User: The target is a DUF309 domain-containing protein from Cyanophyceae.

Target sequence: MSWVSHHSQSEHYANLAEEALREQNNARAIELYRLAAEAEILALEALEPTKTRTIGITAVSAASLLYKAQEFRSSEQLAYQWLITDLLPAFAIRQLQELLQVIWSSRELVQKRA

Starting minibinder: MSLREALKLVAKEIEGGVYASFYNEARGRDPEDFAEFVWEALELASPEPPPPLEEILKILKSVSPNASAAEVAAALRKRLGAR

Computed backbone of the complex, before any changes:
């Protein structure tokens, strides 16, 4: 229910994903990043609108975890969802825009190679 | 959890993973936003009132611009924990 509880669970899964990467178990790492992203989204949903810096950090984290999980459309949608709000501080806007550019550049490269 | 325990949690977040990008950027461009994050996280983690935002900001400004995330986290724990 609380941001602390959900965020701690997200970090637990993200740490396990990093361990899986060190073991070269990429499929496991992707699954764990997905679980981390799900937990981080729950953390984000638990925040009152007044916690704008924590909202910003958590939104960037959730979108980044979706990207690491190779959930590129979900990452893009979450980033866009928050960018159209009036809740984010400047640092979070910049970081979400940078993530979108990475996603869009990756899509463009794939299209050119096809 | 106690404020002291919450400080340890926040320091770990500063050193760790998903917040490293924010920390690196905020030190140079958005120190007020970083201080407000620290304040918010302490309030979320502990029923004890967090230190005033101004005190947190003073600590952050007192650390070298080239300090590592670990050094900043240690400064926060030491200075705020000693209150």
């Amino acid at each position: 229910m609380s941001w602390v509880s959900h965020h701690s669970q997200s970090e637990h899964y993200a740490n396990l994903a990093e361990e899986a990467l060190r073991e070269q178990n990429n499929a496991r790492a992707i699954e764990l990043y997905r679980l981390a992203a799900e937990a981080e989204i729950l953390a984000l949903e638990a925040l009152e609108p007044t916690k704008t810096r924590t909202i910003g950090i958590t939104a960037v984290s959730a979108a980044s975890l979706l990207y690491k999980a190779q959930e590129f459309r979900s990452s893009e949608q979450l980033a866009y969802q928050w960018l159209i709000t009036d809740l984010l501080p400047a640092f979070a806007i910049r970081q979400l825009q940078e993530l979108l550019q990475v996603i869009w550049s990756s899509r463009e490269l794939v299209q050119k190679r096809a | 959890m106690s404020l002291r325990e919450a400080l340890k949690l926040v320091a770990k977040e500063i050193e760790g993973g998903v917040y490293a990008s924010f920390y690196n950027e905020a030190r140079g461009r958005d120190p007020e936003d970083f201080a407000e994050f620290v304040w918010e996280a302490l309030e979320l983690a502990s029923p004890e009132p967090p230190p005033p935002l101004e005190e947190i900001l003073k600590i952050l400004k007192s650390v070298s611009p080239n300090a590592s995330a670990a050094e900043v986290a240690a400064a926060l724990r030491k200075r705020l924990g000693a209150r």

Every structure and outcome discussed here is computed, and none is measured.

The first step is Glu40Asp, in binder helix 3. Glu40 lies against target Lys51 and Arg53, and hydrogen-bonds to the backbone of Thr52, Arg53 and Thr54 and to the Thr54 side chain. What happens?

Reply: The variant ranks far lower, so the starting design remains the template, the best design so far. No reliable binding arrangement is predicted. Aspartate keeps the charge but is one methylene shorter, and probably cannot reach the same backbone groups.

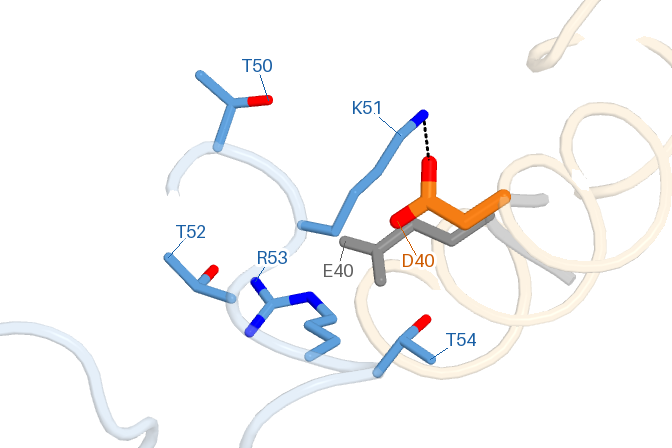
Glu40Asp beside target residues Thr50 to Thr54, with the old side chain in gray, the new one in orange and the target in blue. Here and below, any dashes link polar atoms that lie close in one sampled model; the text goes by what most predictions agree on, which may be fewer bonds.

User: What about Glu40Ser, which offers that stretch of target backbone a hydroxyl in place of the carboxylate?

Reply: Predicted binding is greatly reduced, and the mutation is dropped. The binder's placement becomes uncertain. Serine can form hydrogen bonds, but it is short and neutral, so it likely cannot stand in for glutamate.

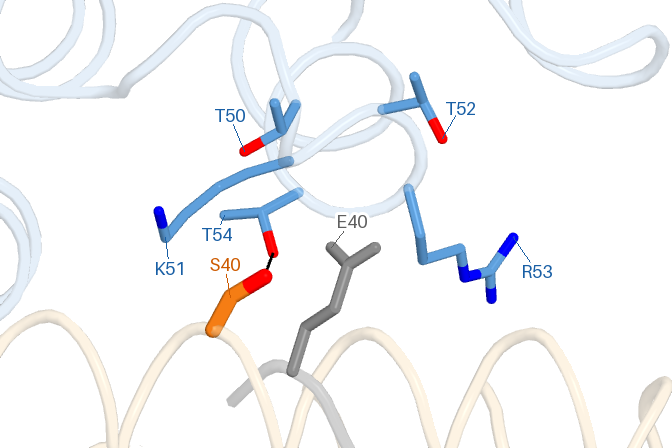
Glu40Ser with target Thr50, Lys51, Thr52, Arg53 and Thr54.

User: Next is Glu36Gln, also in helix 3. Glu36 rests against target Arg53 and forms a salt bridge with it.

Reply: This is a predicted gain, and Gln36 enters the template. Glutamine still rests against Arg53, without the salt bridge. Binder Asp33 also pairs with that arginine, so the charge at 36 may be dispensable, and removing it may ease repulsion along an acidic face of the helix.

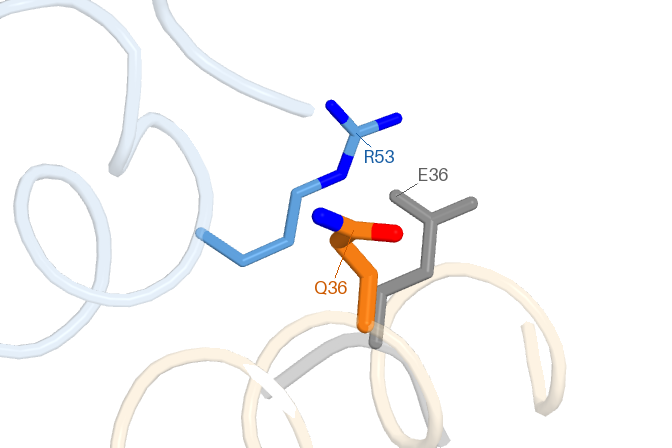
Glu36Gln next to target Arg53.

User: How does Ala41Tyr fare? Ala41, in helix 3, only grazes target Thr54.

Reply: It ranks higher and is carried forward along with Gln36. Tyr41 lies against target Trp3. The larger ring probably covers nonpolar surface that a methyl group cannot reach.

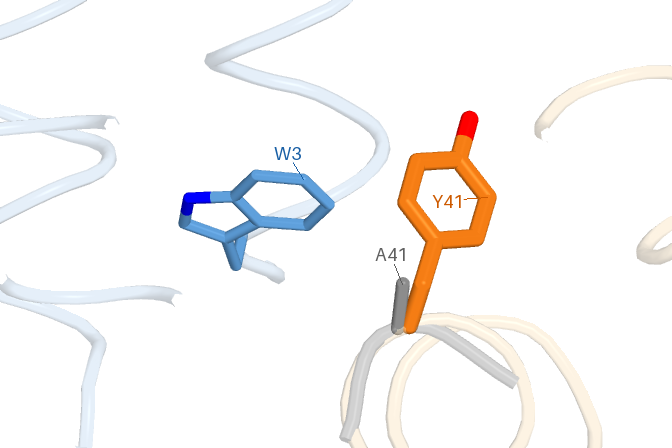
Ala41Tyr next to target Trp3.

User: Now Ser21Tyr comes with Asp33Lys. Ser21, in helix 2, has no consistent target contact, while Asp33, in helix 3, leans on target Arg53 in a salt bridge.

Reply: The pair is far inferior by the score, and neither is kept. There is no dependable model of the complex. Lysine would put a positive charge beside Arg53, a plausible cause, but the bulky tyrosine could also contribute.

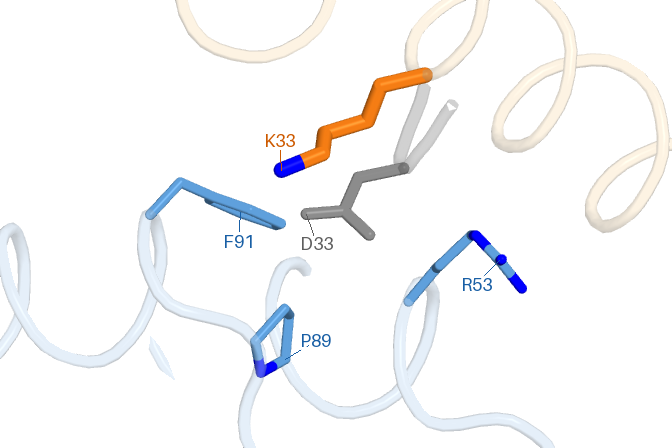
Asp33Lys with target Arg53, Pro89 and Phe91.

User: What does Glu43Ser do? Glu43, in helix 3, forms a salt bridge with target Lys51.

Reply: It brings a large predicted loss, so Glu43 stays. The variant has no well-defined position on the target. Serine cannot supply the ion pair, which suggests that this salt bridge matters much more than the one given up at binder position 36.

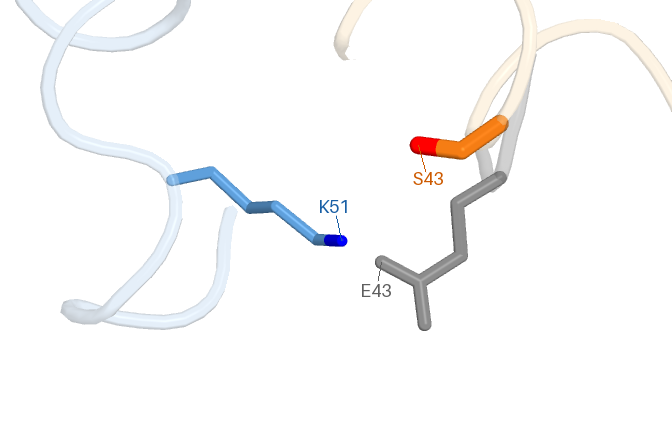
Glu43Ser next to target Lys51.

User: And Glu40Trp, putting an aromatic side chain where glutamate lies against target Lys51 and Arg53?

Reply: It ranks far below the template and is discarded. No convincing complex emerges. The indole cannot accept hydrogen bonds as a carboxylate does, and it may be too bulky for the site.

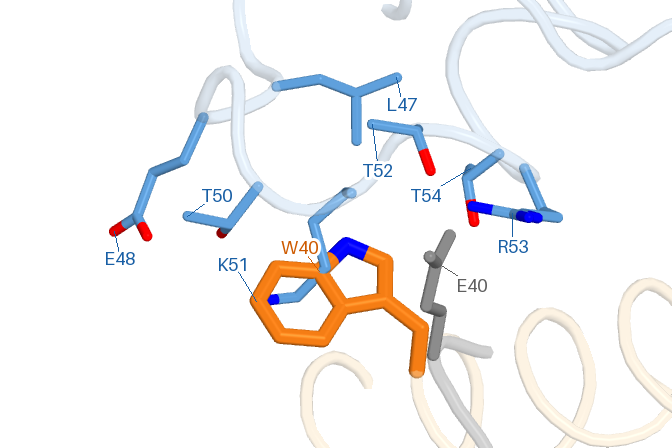
Glu40Trp laid onto the template's pose, with target Leu47, Glu48 and Thr50 to Thr54.

User: Glu40Asn places a polar amide where glutamate bonds to the target backbone. How does that compare?

Reply: Predicted binding is sharply reduced, and the template is unchanged. The binding arrangement is again uncertain. Target Thr52 to Thr54 begin a helix, where exposed backbone NH groups generally favor a negative partner. Asparagine probably lacks both the charge and the reach for that role.

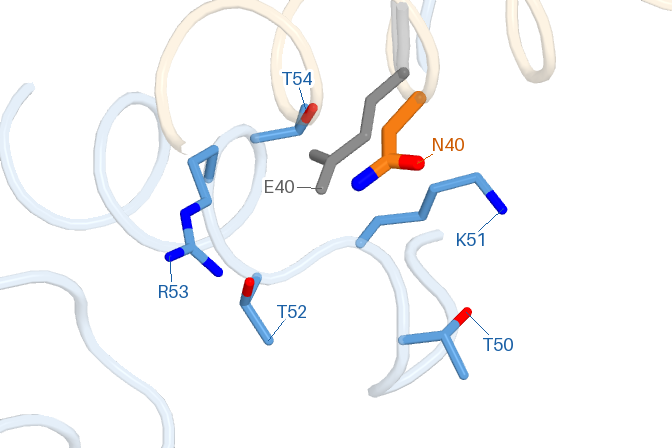
Glu40Asn laid onto the template's pose, with target Thr50 to Thr54.

User: The next step combines Glu13Leu and Glu25Gln. Glu13, in helix 1, touches and hydrogen-bonds to target His7, close to the like charge of target Glu11. Glu25, in a loop, forms a salt bridge with target Arg94, touches and hydrogen-bonds to Gln95, and sits near Glu98.

Reply: Together they give a large predicted loss, and both are dropped. Leu13 makes no lasting contact, Gln25 only brushes target Gln95, and binder Tyr19 leaves target Ser61. The lost polar interactions seem to outweigh any relief of charge repulsion, though the two effects cannot be separated.

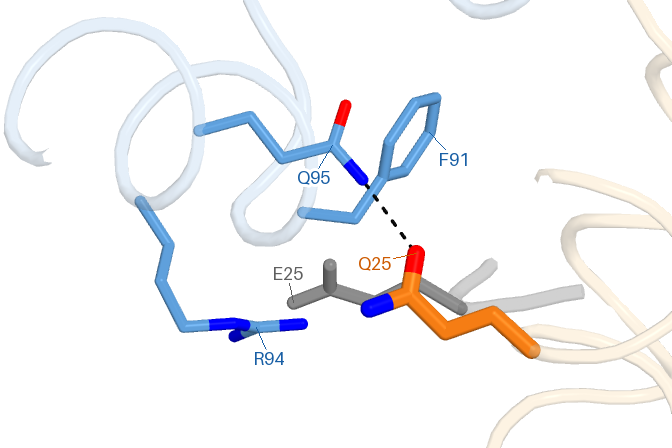
Glu25Gln with target Phe91, Arg94 and Gln95.

User: What about Phe22Trp in helix 2? In the current template, Phe22 sits against target Val60 and Ser61.

Reply: Predicted binding is essentially unchanged, so Phe22 stays. Tryptophan contacts target Ile57 and Phe91, as phenylalanine does in the starting design. This nonpolar patch appears to accept either ring, with no clear reward for the larger one.

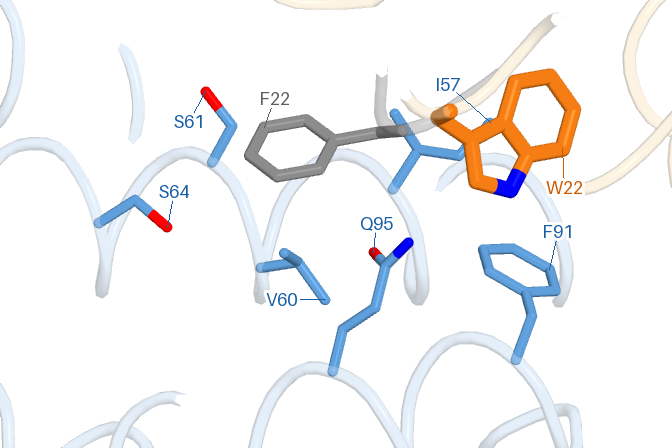
Phe22Trp among target Ile57, Val60, Ser61, Ser64, Phe91 and Gln95.

User: How does Phe37Gln turn out? Phe37, in helix 3, lies across target Arg53, Thr54 and Ile57.

Reply: It ranks lower and is not kept. Gln37 contacts Arg53 and Ile57 but not Thr54, and binder Glu40 loses its bond to the target Thr52 backbone and its packing against Arg53. Binder Gln36 gains a hydrogen bond to Arg53, and binder Met1 and Ala45 reach target Val4, apparently without compensating. The phenyl ring may help seat Glu40 as well as cover nonpolar surface.

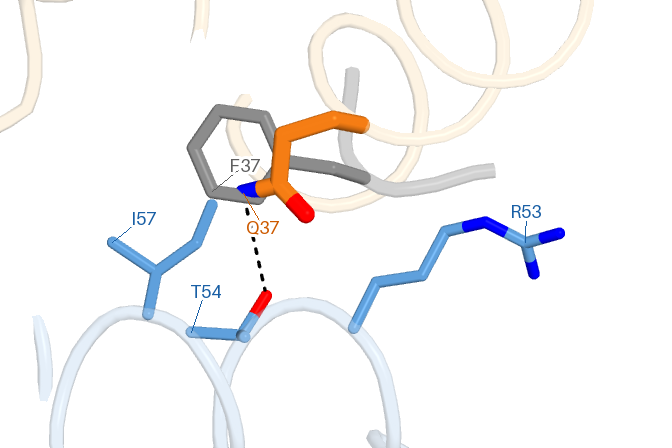
Phe37Gln with target Arg53, Thr54 and Ile57.

User: Now two loop mutations, Ala26Glu and Ser64Asp. Ala26 touches target Phe91, and Ser64 has no regular partner on the target.

Reply: Predicted binding is greatly improved, and both join the template. Neither new side chain contacts the target consistently, but the binder shifts. Its Val18 now meets target Ile57, its Tyr19 stops packing against target His7 and Ser61, and its Glu25 loses the hydrogen bond to target Gln95. These contacts do not explain the gain, and neither mutation can be credited alone.

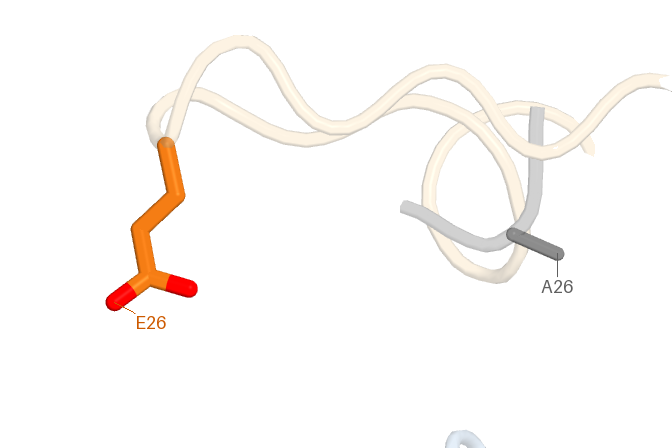
Ala26Glu, with the old binder laid onto the new pose and no target residue close enough to draw.

User: What does Glu40Asn do in this new template? Glu40 still bonds to the target backbone from Thr52 to Thr54.

Reply: It again ranks far lower and is rejected. The binder cannot be placed with confidence, so the apparent need for a long acidic side chain persists after the shift.

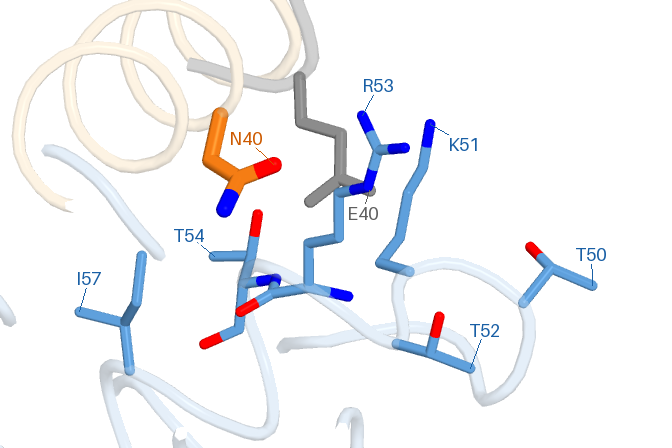
Glu40Asn with target Thr50 to Thr54 and Ile57.

User: Next is Asn24Gln. Asn24 is a loop residue with no persistent target contact.

Reply: The variant is inferior by the score, and Asn24 stays. Gln24 also finds no steady partner. Elsewhere, binder Val18 trades target Ile57 for His7 and makes a backbone hydrogen bond to target Glu11, while binder Tyr19 meets target Trp3. Binder Glu13 and Phe37 lose their packing against target His7 and Arg53, respectively. The loop may influence how the helices sit, but the cause is unclear.

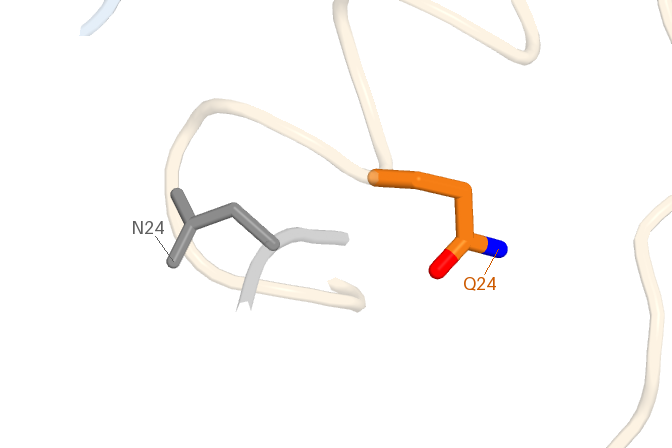
Asn24Gln, with the old binder laid onto the new pose and no target residue near enough to show.

User: And Phe37Arg, replacing the ring that contacts target Arg53, Thr54 and Ile57?

Reply: That is a large predicted loss, so Phe37 is retained. Arg37 still touches Arg53 and Ile57, but the binder moves: its Val18 leaves target Ile57, and its Phe22 and Asp33 leave target Phe91. Like glutamine, arginine seems a poor substitute for a nonpolar ring here, and its positive charge beside target Arg53 may add to the cost.

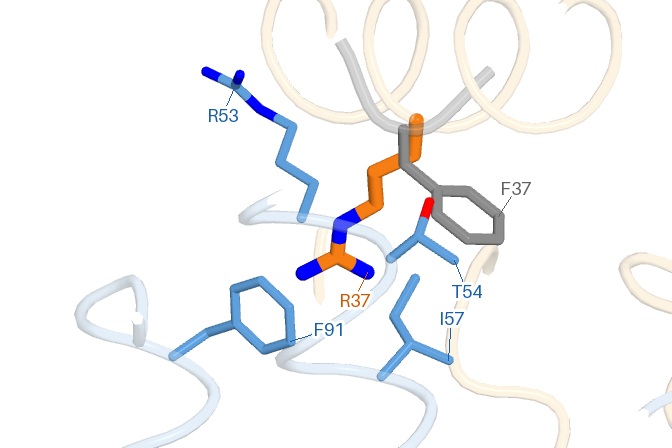
Phe37Arg with target Arg53, Thr54, Ile57 and Phe91.

User: What about Glu40Phe, at the position that contacts target Lys51 through Thr54?

Reply: It ranks far lower, leaving the template as it is. No trustworthy arrangement is predicted. A phenyl ring would probably cover the target's backbone NH groups without giving them a hydrogen-bond partner.

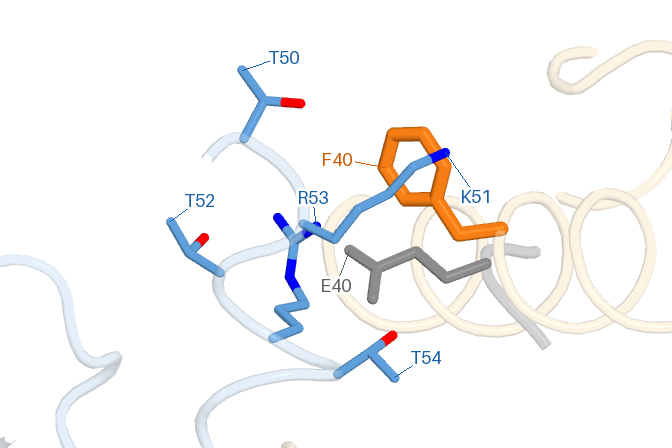
Glu40Phe beside target Thr50 to Thr54.

User: This step pairs Glu40Ala with Leu44Phe. Glu40 bonds to the target backbone, while Leu44, a turn along helix 3, nestles among target Trp3, Leu47, Lys51 and Thr54.

Reply: Predicted binding is heavily reduced, and neither mutation is adopted. The complex is too uncertain to yield contacts. Losing Glu40 could account for this alone, so the step says little about phenylalanine at 44.

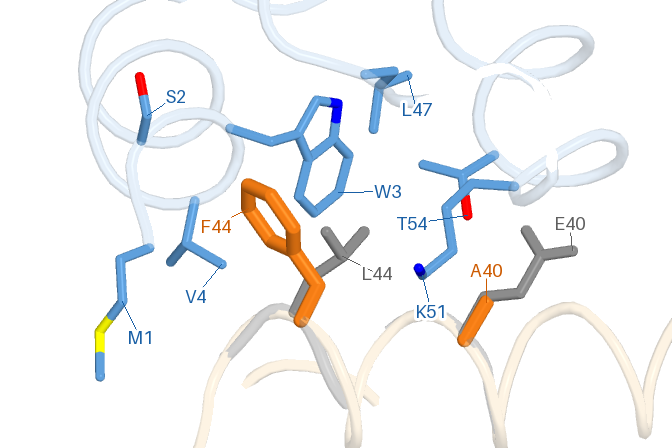
Leu44Phe and Glu40Ala laid onto the template's pose, with target residues including Trp3, Leu47, Lys51 and Thr54.

User: How do Glu40Phe and Tyr41Arg fare together? Glu40 meets target Lys51 through Thr54, and Tyr41 rests on target Trp3.

Reply: They are far inferior by the score and are set aside. The binder has no clear placement. Glu40Phe already gives a large predicted loss by itself, so any effect of arginine at 41 is hidden.

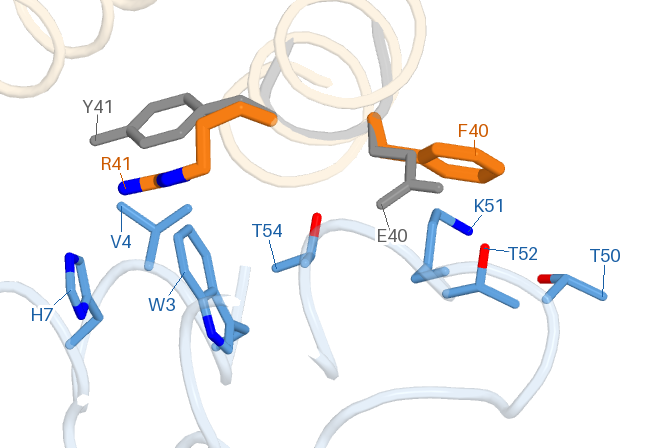
Glu40Phe and Tyr41Arg laid onto the template's pose, with target residues including Trp3, His7, Lys51 and Thr54.

User: What about Glu40Trp with Leu44Ile? Glu40 hydrogen-bonds to the start of the target helix, and Leu44 contacts target Trp3, Leu47, Lys51 and Thr54.

Reply: The pair ranks far lower, and the template stands. No reliable complex is predicted. Tryptophan at 40 is the likely cause, given its result alone in an earlier template, and the effect of isoleucine remains unknown.

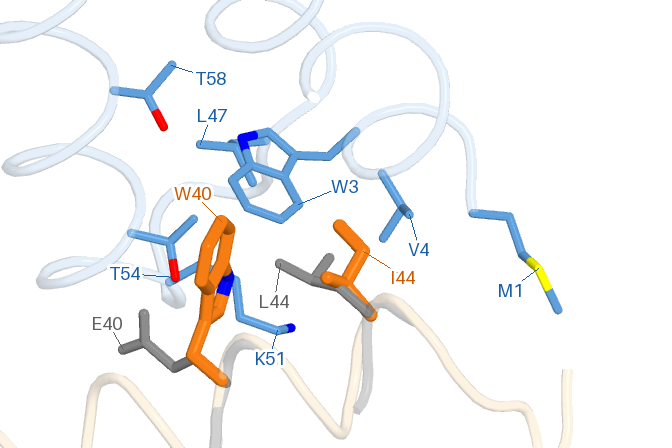
Glu40Trp and Leu44Ile laid onto the template's pose, with target residues including Trp3, Leu47, Lys51 and Thr54.

User: Which design is best overall?

Reply: It is the one carrying Ala26Glu, Glu36Gln, Ala41Tyr and Ser64Asp. It ranks far higher than the start, and its interface is predicted with confidence.

Final sequence: MSLREALKLVAKEIEGGVYASFYNEERGRDPEDFAQFVWEYLELASPEPPPPLEEILKILKSVDPNASAAEVAAALRKRLGAR

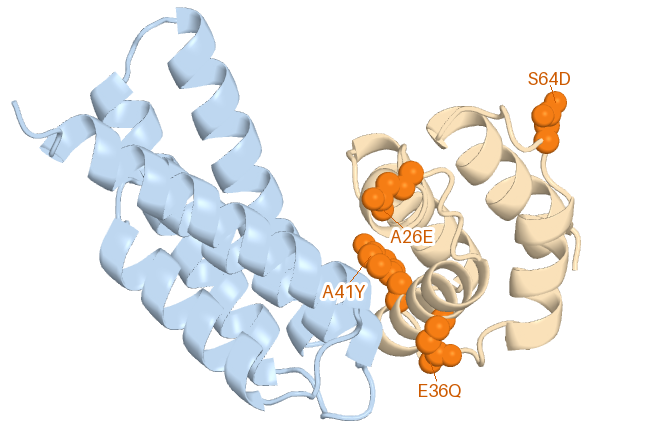
The whole final complex, with the target in pale blue, the binder in pale orange and the side chains that differ from the start as orange spheres.

User: So what does this target want from a binder?

Reply: The predictions favor an interface built on binder helix 3, with glutamate at 40 capping the target helix at Thr52 to Thr54. Both length and charge appear necessary, since even aspartate gives a large predicted loss. They also favor Glu43 opposite target Lys51, and probably Asp33 opposite target Arg53, although Asp33 is only changed as part of a pair. Not every salt bridge helps: neutral glutamine ranks higher than glutamate at 36.

Around these polar contacts, the predictions favor nonpolar and aromatic side chains. Binder Phe37 covers target Thr54 and Ile57, Tyr41 reaches target Trp3, and either phenylalanine or tryptophan at 22 suits target Ile57 and Phe91. Binder Leu44 lies against target Trp3 and Leu47, though no step isolates its contribution. In the final model, binder Glu13, Val18 and Ser21 add contacts with target His7, Ile57 and Gln95, respectively.

The predictions disfavor replacing Glu40, trading Glu43 for serine, putting a polar or positive side chain at 37, and removing the Glu13 and Glu25 carboxylates together. Binder loops also count, even without direct contact: asparagine is favored over glutamine at 24, and Glu26 with Asp64 is strongly favored as a pair, for reasons the contacts do not reveal.